Target, a Rap1a immunity protein domain-containing protein from Burkholderia: MRWCTRLSAAMVAAATFSAIVPHMQARAATPSADVYRPLTAEALLSGIDNGTLAGSEEGEVRQRTISTNRATSFIYGVADTTAGMAWCPPPRMAATELVVATYGYLTKLSPRDLQAPAAPLITRALKTAYPCIR

Starting binder, a nanobody (VHH) of 119 residues: QVQLVESGGGLVQAGGSLRLSCGASGTIPSILYTGWYRQASGKQRELVASIDTGGRKYYADSVKGRFTISRDNAKNTVYLQMNSLKPEDTAVYYCKALEEEGGYFRPYWGQGTQVTVSS

In silico complex, binder last:
Amino acid sequence: MRWCTRLSAAMVAAATFSAIVPHMQARAATPSADVYRPLTAEALLSGIDNGTLAGSEEGEVRQRTISTNRATSFIYGVADTTAGMAWCPPPRMAATELVVATYGYLTKLSPRDLQAPAAPLITRALKTAYPCIR
Amino acid sequence: QVQLVESGGGLVQAGGSLRLSCGASGTIPSILYTGWYRQASGKQRELVASIDTGGRKYYADSVKGRFTISRDNAKNTVYLQMNSLKPEDTAVYYCKALEEEGGYFRPYWGQGTQVTVSS
Repeated sequence: MRWCTRLSAAMVAAATFSAIVPHMQARAATPSADVYRPLTAEALLSGIDNGTLAGSEEGEVRQRTISTNRATSFIYGVADTTAGMAWCPPPRMAATELVVATYGYLTKLSPRDLQAPAAPLITRALKTAYPCIR
Repeated sequence: QVQLVESGGGLVQAGGSLRLSCGASGTIPSILYTGWYRQASGKQRELVASIDTGGRKYYADSVKGRFTISRDNAKNTVYLQMNSLKPEDTAVYYCKALEEEGGYFRPYWGQGTQVTVSS
């Protein structure tokens, strides 16, 4: 019955694919994968270096562009909320400097320290580069 | 499009010196960050030194005082002067640049140059 007819190939293939399919489904759409967690410094740095903050996109160039835009927008958001409080921008500061100061700071961190949330580390990078002085 | 070319690697005796160069193709100095990384056999790639357009420099503790990073804007080239070389400095050395164009940031890696320090 099941294994001598059309069902035998499907049942055997389904068993094999079932082992593969659950792993793929678990990676793609589990609710625990969508639970809020602060973006890590490693994920932010990898978003700039490796394009890993983009979803599935056609073409590597587009994926990297989307990913770096997400990473830099995150940096800008942290800078905007902390400017004048945790760090002080000089007059006519170039916006690219926010990314450069952050990038340089993060590249110096150990793998362990990169597991920490990105936002406090961005703030520390900007405070180190541009401290508030009376 | 930016392409990075390393040069200056080779075999040197302990205590000797080498100067690595990282040149970028292109007509403009759009590179905002350059880092020198190294990877010894069986180890993870590590940052050795970096320089950015703001003039900030960094050296890993293992090379501080022996290595000097510098930039020649006229040649659009970043150098790593390596003095007092030790066998533990043996590795493939890579340059990495962060380029910016129109608000978009892109990393580039060179292909690497071998540095071998004999006892």

The site is a largely helical surface of the target. It combines nonpolar and aromatic side chains (Val99, Val100, Tyr103), several threonines, and the charged residues Asp49, Glu97 and Lys108. The nanobody meets it with all three complementarity-determining regions (CDRs) and with its framework residue Leu47. Residues are numbered sequentially along each chain, not by an antibody scheme.

All structures and binding effects here come from computation, not experiment. Each candidate is built from and compared with the working design, meaning the best design so far.

## Candidate 1: Lys96→Tyr

Lys96→Tyr, in CDR3, greatly weakens predicted affinity for the target. In the starting binder, Lys96 forms a salt bridge with target Asp49 and a hydrogen bond with target Tyr103. The variant cannot be placed reliably on the target, so its contacts are unknown. Tyrosine has neither the positive charge nor the flexible reach of lysine, and losing the pairing with Asp49 is a plausible cause. Lys96 stays.

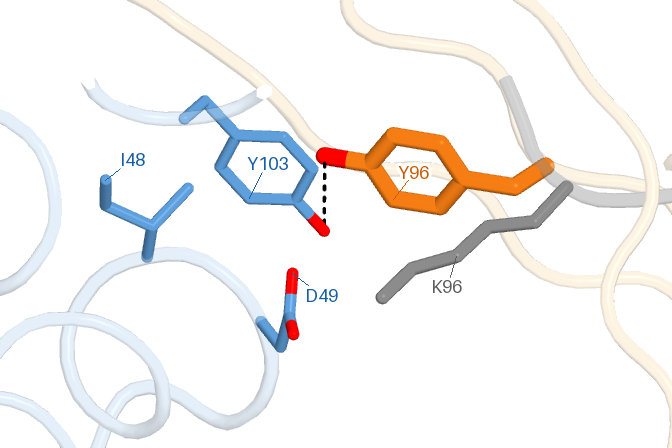
Binder change Lys96→Tyr near target Ile48, Asp49 and Tyr103, with the old side chain in gray, the new one in orange and target residues in blue. Each close-up shows one of several predicted models, with close polar atoms joined by dashes; a bond that most other predictions lack is treated as absent in the text.

## Candidate 2: Leu98→Thr

The Leu98→Thr variant's computed affinity is much lower than that of the working design. Leu98, in CDR3, rests against target Tyr103. Threonine keeps that contact and adds a hydrogen bond to the same residue, but the rest of the loop rearranges. Binder Glu100, Tyr104 and Phe105 lose contact with target Thr96, Asn69 and Thr72, respectively, while the two aromatic residues pick up target Arg64 and Ile48. The new hydrogen bond apparently cannot compensate for a shorter, more polar side chain. Leu98 is retained.

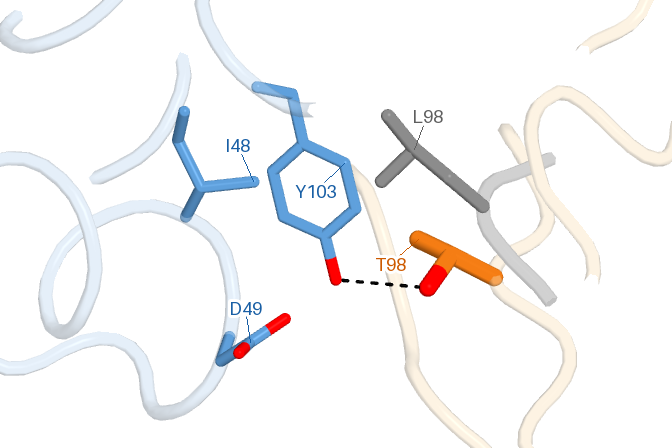
Binder change Leu98→Thr with target Ile48, Asp49 and Tyr103.

## Candidate 3: Phe105→Arg

Phe105→Arg is predicted to be highly detrimental to binding. The CDR3 phenylalanine lies against target Thr72, Thr96 and Val99, an uncharged patch whose methyl groups suit a hydrophobic ring. With arginine, no dependable binding arrangement emerges. The likely difficulty is that a charged group would have to shed water here without an acidic partner among those residues. The change is dropped.

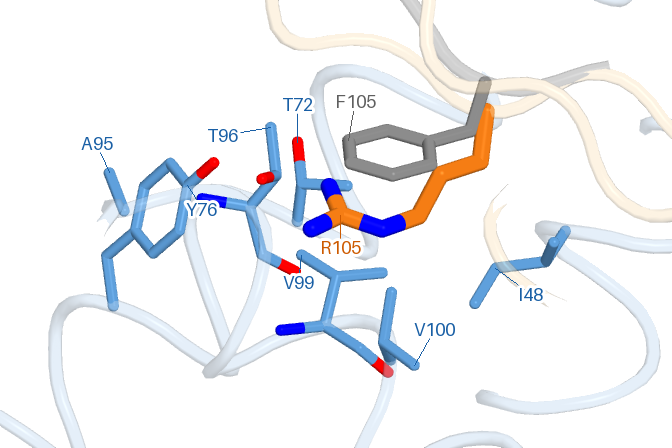
Binder change Phe105→Arg, with the variant laid onto the earlier design's pose, near target Ile48, Thr72, Thr96, Val99 and Val100.

## Candidate 4: Leu98→Phe

Built from the working design, the Leu98→Phe variant is by far the weaker binder in the model. The ring reaches target Val100 as well as Tyr103, but the nanobody shifts on the target. Binder Leu47 separates from target Thr107, binder Tyr104 from target Asn69, and binder Phe105 from target Thr96. This suggests that the larger, rigid side chain fits only at the expense of packing elsewhere. Leucine stays.

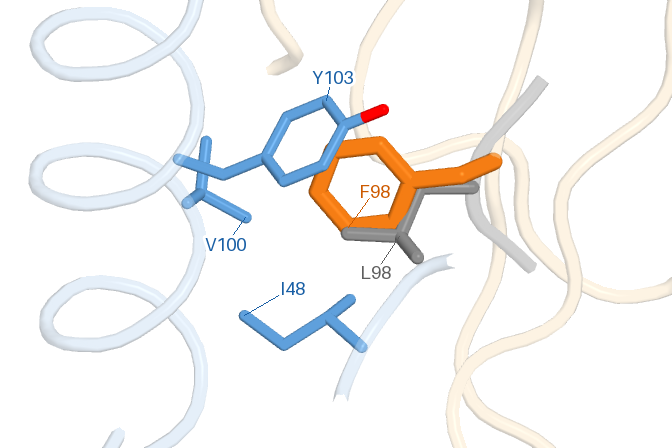
Binder change Leu98→Phe with target Ile48, Val100 and Tyr103.

## Candidate 5: Asp52→Arg

This candidate carries Asp52→Arg in CDR2 and roughly matches the working design in predicted binding. Asp52 contacts target Val100. Arginine keeps that contact, extends to target Ala101 and forms a salt bridge with target Glu97. However, binder Arg56 gives up those same two partners and instead hydrogen-bonds to the backbone of target Ala129. One arginine essentially takes over from another, which may explain the lack of net gain. Asp52 is kept.

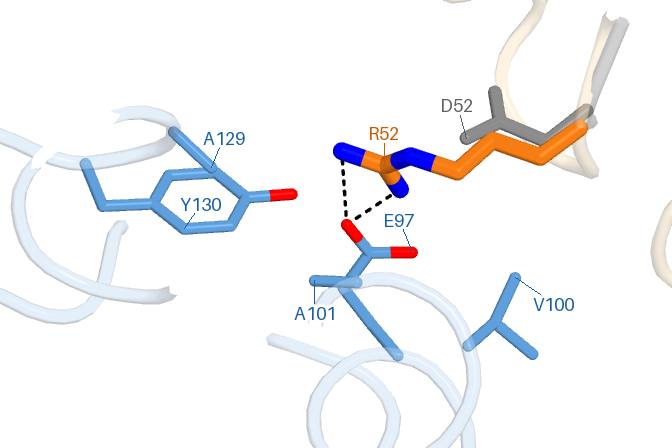
Binder change Asp52→Arg with target Glu97, Val100, Ala101, Ala129 and Tyr130.

## Candidate 6: Leu98→Trp

Variant Leu98→Trp behaves in the model as a severely compromised binder. Where leucine contacts target Tyr103, the indole also spans target Ile48 and Val99. Binder Phe105 gains target Thr68, and binder Tyr33 loses target Gly104. These contacts do not explain so large a drop, although excess bulk would be consistent with the phenylalanine result. The change is not adopted.

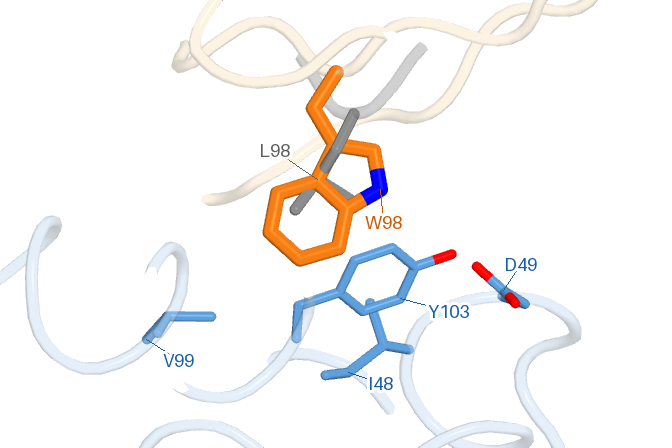
Binder change Leu98→Trp with target Ile48, Asp49, Val99 and Tyr103.

## Candidate 7: Tyr33→Leu

Tyr33→Leu, in CDR1, sharply reduces computed affinity. Tyr33 lies against target Tyr103 and Gly104 and hydrogen-bonds to target Thr107, whereas leucine retains only the Tyr103 contact. Binder Leu32 gains target Thr96, but binder Leu47 and Arg56 lose their hold on target Lys108 and Ala101, respectively. Leucine is probably too small to cover this stretch of helix as an aromatic ring does. Tyr33 remains.

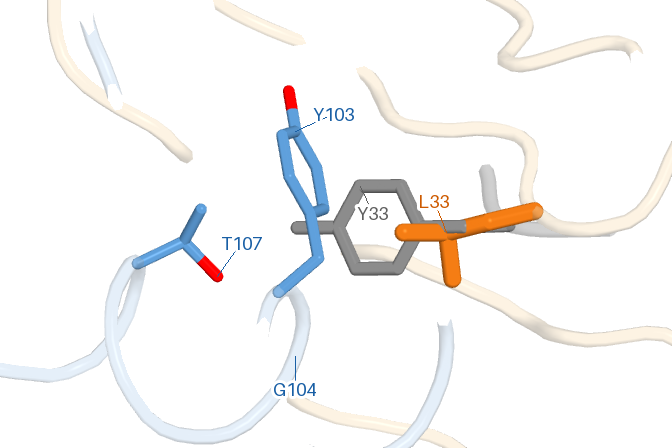
Binder change Tyr33→Leu with target Tyr103, Gly104 and Thr107.

## Candidate 8: Tyr33→Trp

The Tyr33→Trp variant's predicted affinity is higher than that of the working design. Tryptophan gives up the hydrogen bond to target Thr107 and the contact with target Gly104, but its broad ring system lies against both Tyr103 and Thr107. Taken with the leucine result, this suggests that aromatic coverage of the helix matters more than the tyrosine hydroxyl. Trp33 enters the working design.

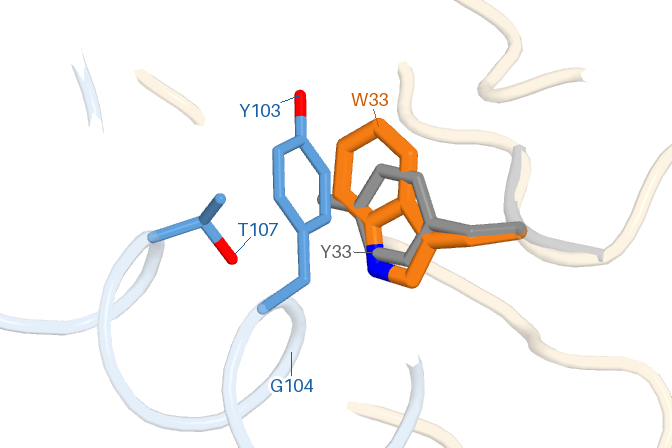
Binder change Tyr33→Trp with target Tyr103, Gly104 and Thr107.

## Candidate 9: Leu98→Trp

Leu98→Trp, now alongside Trp33, is predicted to be very harmful to binding. The indole contacts target Val99 and Tyr103 and hydrogen-bonds to the latter. Binder Tyr104 trades target Asn69 for Val61, Arg64 and Thr68, and binder Glu100 loses target Thr96. As with the other replacements here, new local interactions bring no benefit. The position seems to need the size and shape of leucine, which is retained.

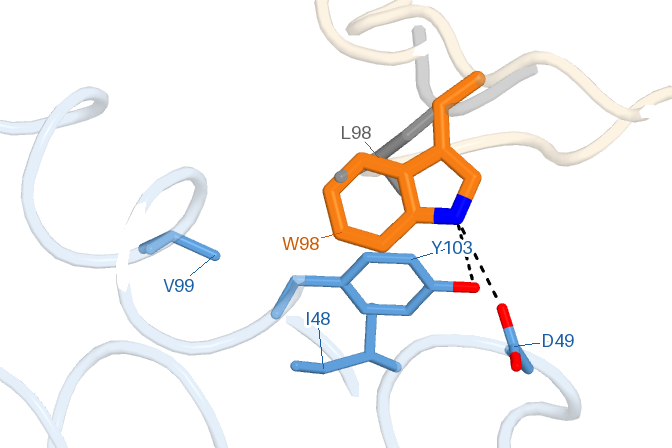
Binder change Leu98→Trp with target Ile48, Asp49, Val99 and Tyr103.

## Candidate 10: Gly54→Tyr

The Gly54→Tyr variant is built from the working design and is computed to be the stronger binder. Gly54, in CDR2, has no persistent contact with the target. Tyrosine lies against target Glu97 and Val100 and hydrogen-bonds to the Glu97 backbone.

CDR3 also adjusts. Binder Leu98 gains target Ile48, binder Tyr104 exchanges target Asn69 for Val61 and Arg64, and binder Glu100 and Phe105 leave target Thr96. The improvement probably comes from putting an idle position to use, with a ring for packing and a polar group for the exposed backbone. Tyr54 is carried forward with Trp33.

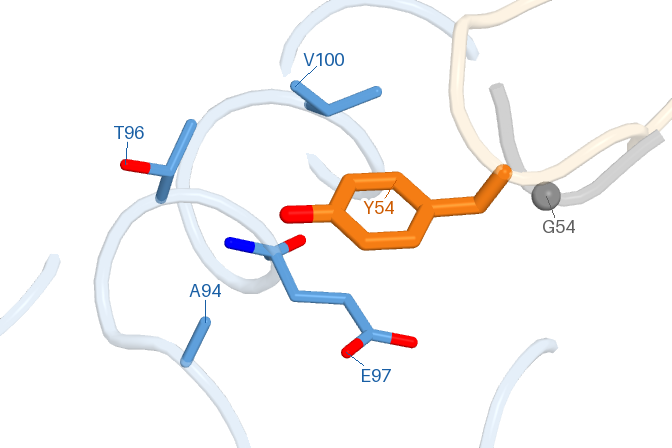
Binder change Gly54→Tyr with target Ala94, Thr96, Glu97 and Val100.

## Candidate 11: Phe105→Tyr

This candidate carries Phe105→Tyr and is about level with the working design in modelled binding. By this stage, Phe105 sits against target Ile48, Thr68, Thr72 and Val99, and its backbone hydrogen-bonds to target Arg64 and Thr68. Tyrosine reproduces all of these interactions. Its hydroxyl finds no partner on the target and appears merely to be tolerated. Phe105 stays.

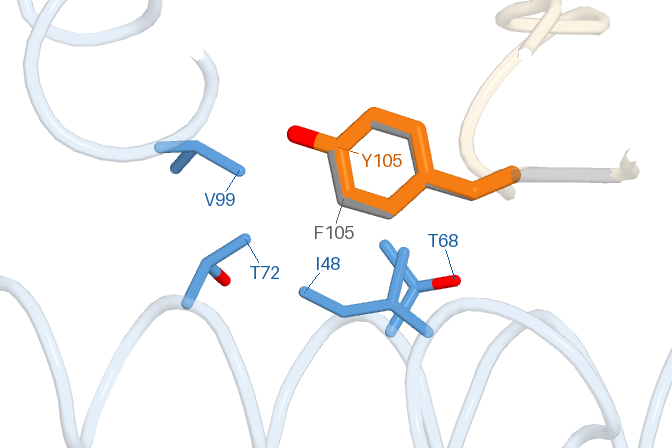
Binder change Phe105→Tyr with target Ile48, Thr68, Thr72 and Val99.

## Candidate 12: Tyr104→Trp

Variant Tyr104→Trp behaves as a poorer binder in the prediction. Tyr104, in CDR3, lies along target Val61, Arg64 and Thr65, whereas tryptophan keeps only Thr65. Binder Arg56 loses a hydrogen bond to target Tyr130, and binder Arg106 loses a salt bridge with target Glu60. Arg106 also escapes the nearby positive charge of target Arg64, but that relief is evidently insufficient. The wider indole seems to fit this helix less well, and tyrosine is kept.

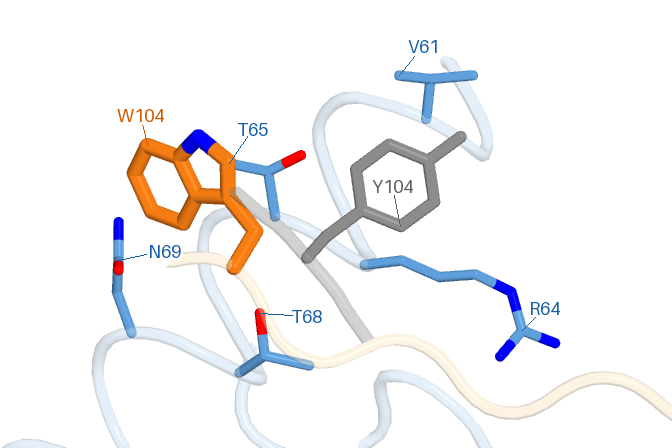
Binder change Tyr104→Trp with target Val61, Arg64, Thr65, Thr68 and Asn69.

## Candidate 13: Phe105→Leu

Phe105→Leu leaves predicted affinity essentially as it is. Leucine still contacts target Ile48 and Thr68 and keeps the backbone hydrogen bond to Thr68. It loses the contacts with target Thr72 and Val99 and the backbone hydrogen bond to target Arg64. Together with the tyrosine and arginine results, this suggests that the patch needs a largely hydrophobic side chain, though not necessarily a ring. With no gain, Phe105 remains.

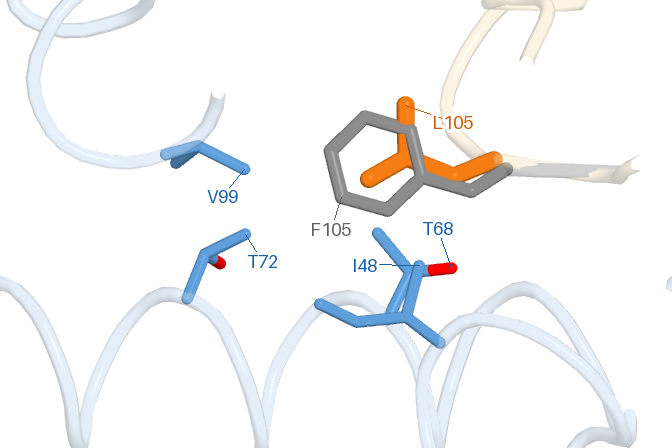
Binder change Phe105→Leu with target Ile48, Thr68, Thr72 and Val99.

## Candidate 14: Tyr58→Trp

The computed affinity of the Tyr58→Trp variant is about the same as that of the working design. At this CDR2 position, either ring rests against target Lys108, whose long, positively charged side chain suits an aromatic face. Tryptophan reaches no new partner, and binder Leu47 loses its own contact with that lysine. The extra ring area seems to add little, so Tyr58 is retained.

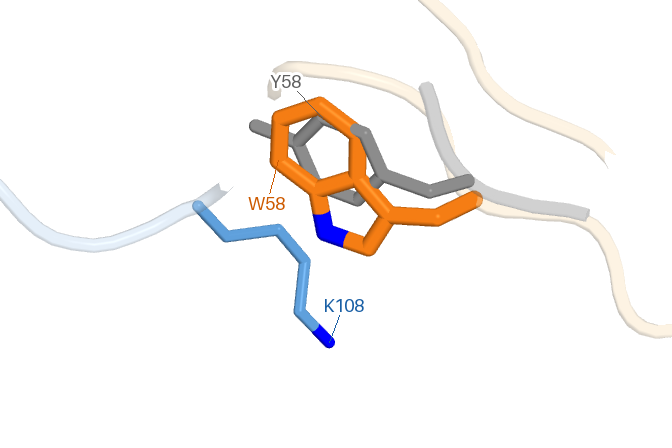
Binder change Tyr58→Trp with target Lys108.

## Candidate 15: Pro107→Asn

Pro107→Asn is expected to be roughly neutral for binding. The CDR3 proline contacts target Asp49. Asparagine preserves that contact and adds a hydrogen bond to it, while binder Arg106 stops packing against target Arg64. The new bond may be offset by the cost of displacing water or by the loss of proline's rigidity. Pro107 stays.

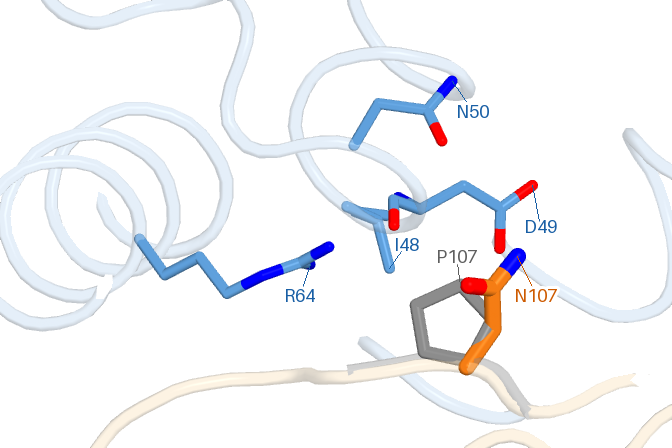
Binder change Pro107→Asn with target Ile48, Asp49, Asn50 and Arg64.

## Resulting design

The best design overall carries Tyr33→Trp/Gly54→Tyr. It is predicted to bind better than the starting nanobody, and its interface is modelled with confidence.

Final sequence: QVQLVESGGGLVQAGGSLRLSCGASGTIPSILWTGWYRQASGKQRELVASIDTYGRKYYADSVKGRFTISRDNAKNTVYLQMNSLKPEDTAVYYCKALEEEGGYFRPYWGQGTQVTVSS

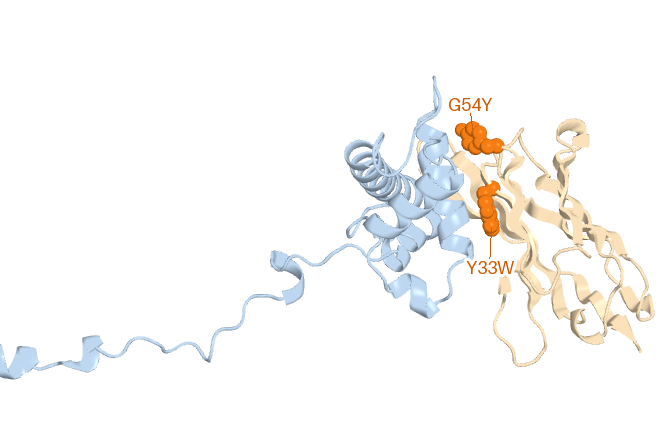
The whole final complex, with the target in pale blue, the binder in pale orange and the side chains that differ from the start as orange spheres.

## What the target favors

The predictions favor aromatic coverage of the target's helical surface from Glu97 to Lys108. Tryptophan at binder position 33 covers target Tyr103 and Thr107, and tyrosine at binder position 54 engages target Glu97 and Val100. At binder position 58, tyrosine and tryptophan serve about equally against target Lys108.

In CDR3, the predictions favor keeping Lys96 paired with target Asp49, Leu98 against target Ile48 and Tyr103, and Tyr104 along target Val61, Arg64 and Thr65. Binder position 105 accepts phenylalanine, tyrosine or leucine against target Ile48 and Thr68. Binder Arg56 and Arg106 form salt bridges with target Glu97 and Glu60, respectively, although neither arginine is tested by substitution.

On the binder, the predictions argue against tyrosine at 96, threonine or aromatic bulk at 98, leucine at 33, tryptophan at 104 and arginine at 105. An added polar contact is not enough by itself: neither Arg52 nor Asn107 improves computed binding, and at position 98 new hydrogen bonds accompany large predicted losses.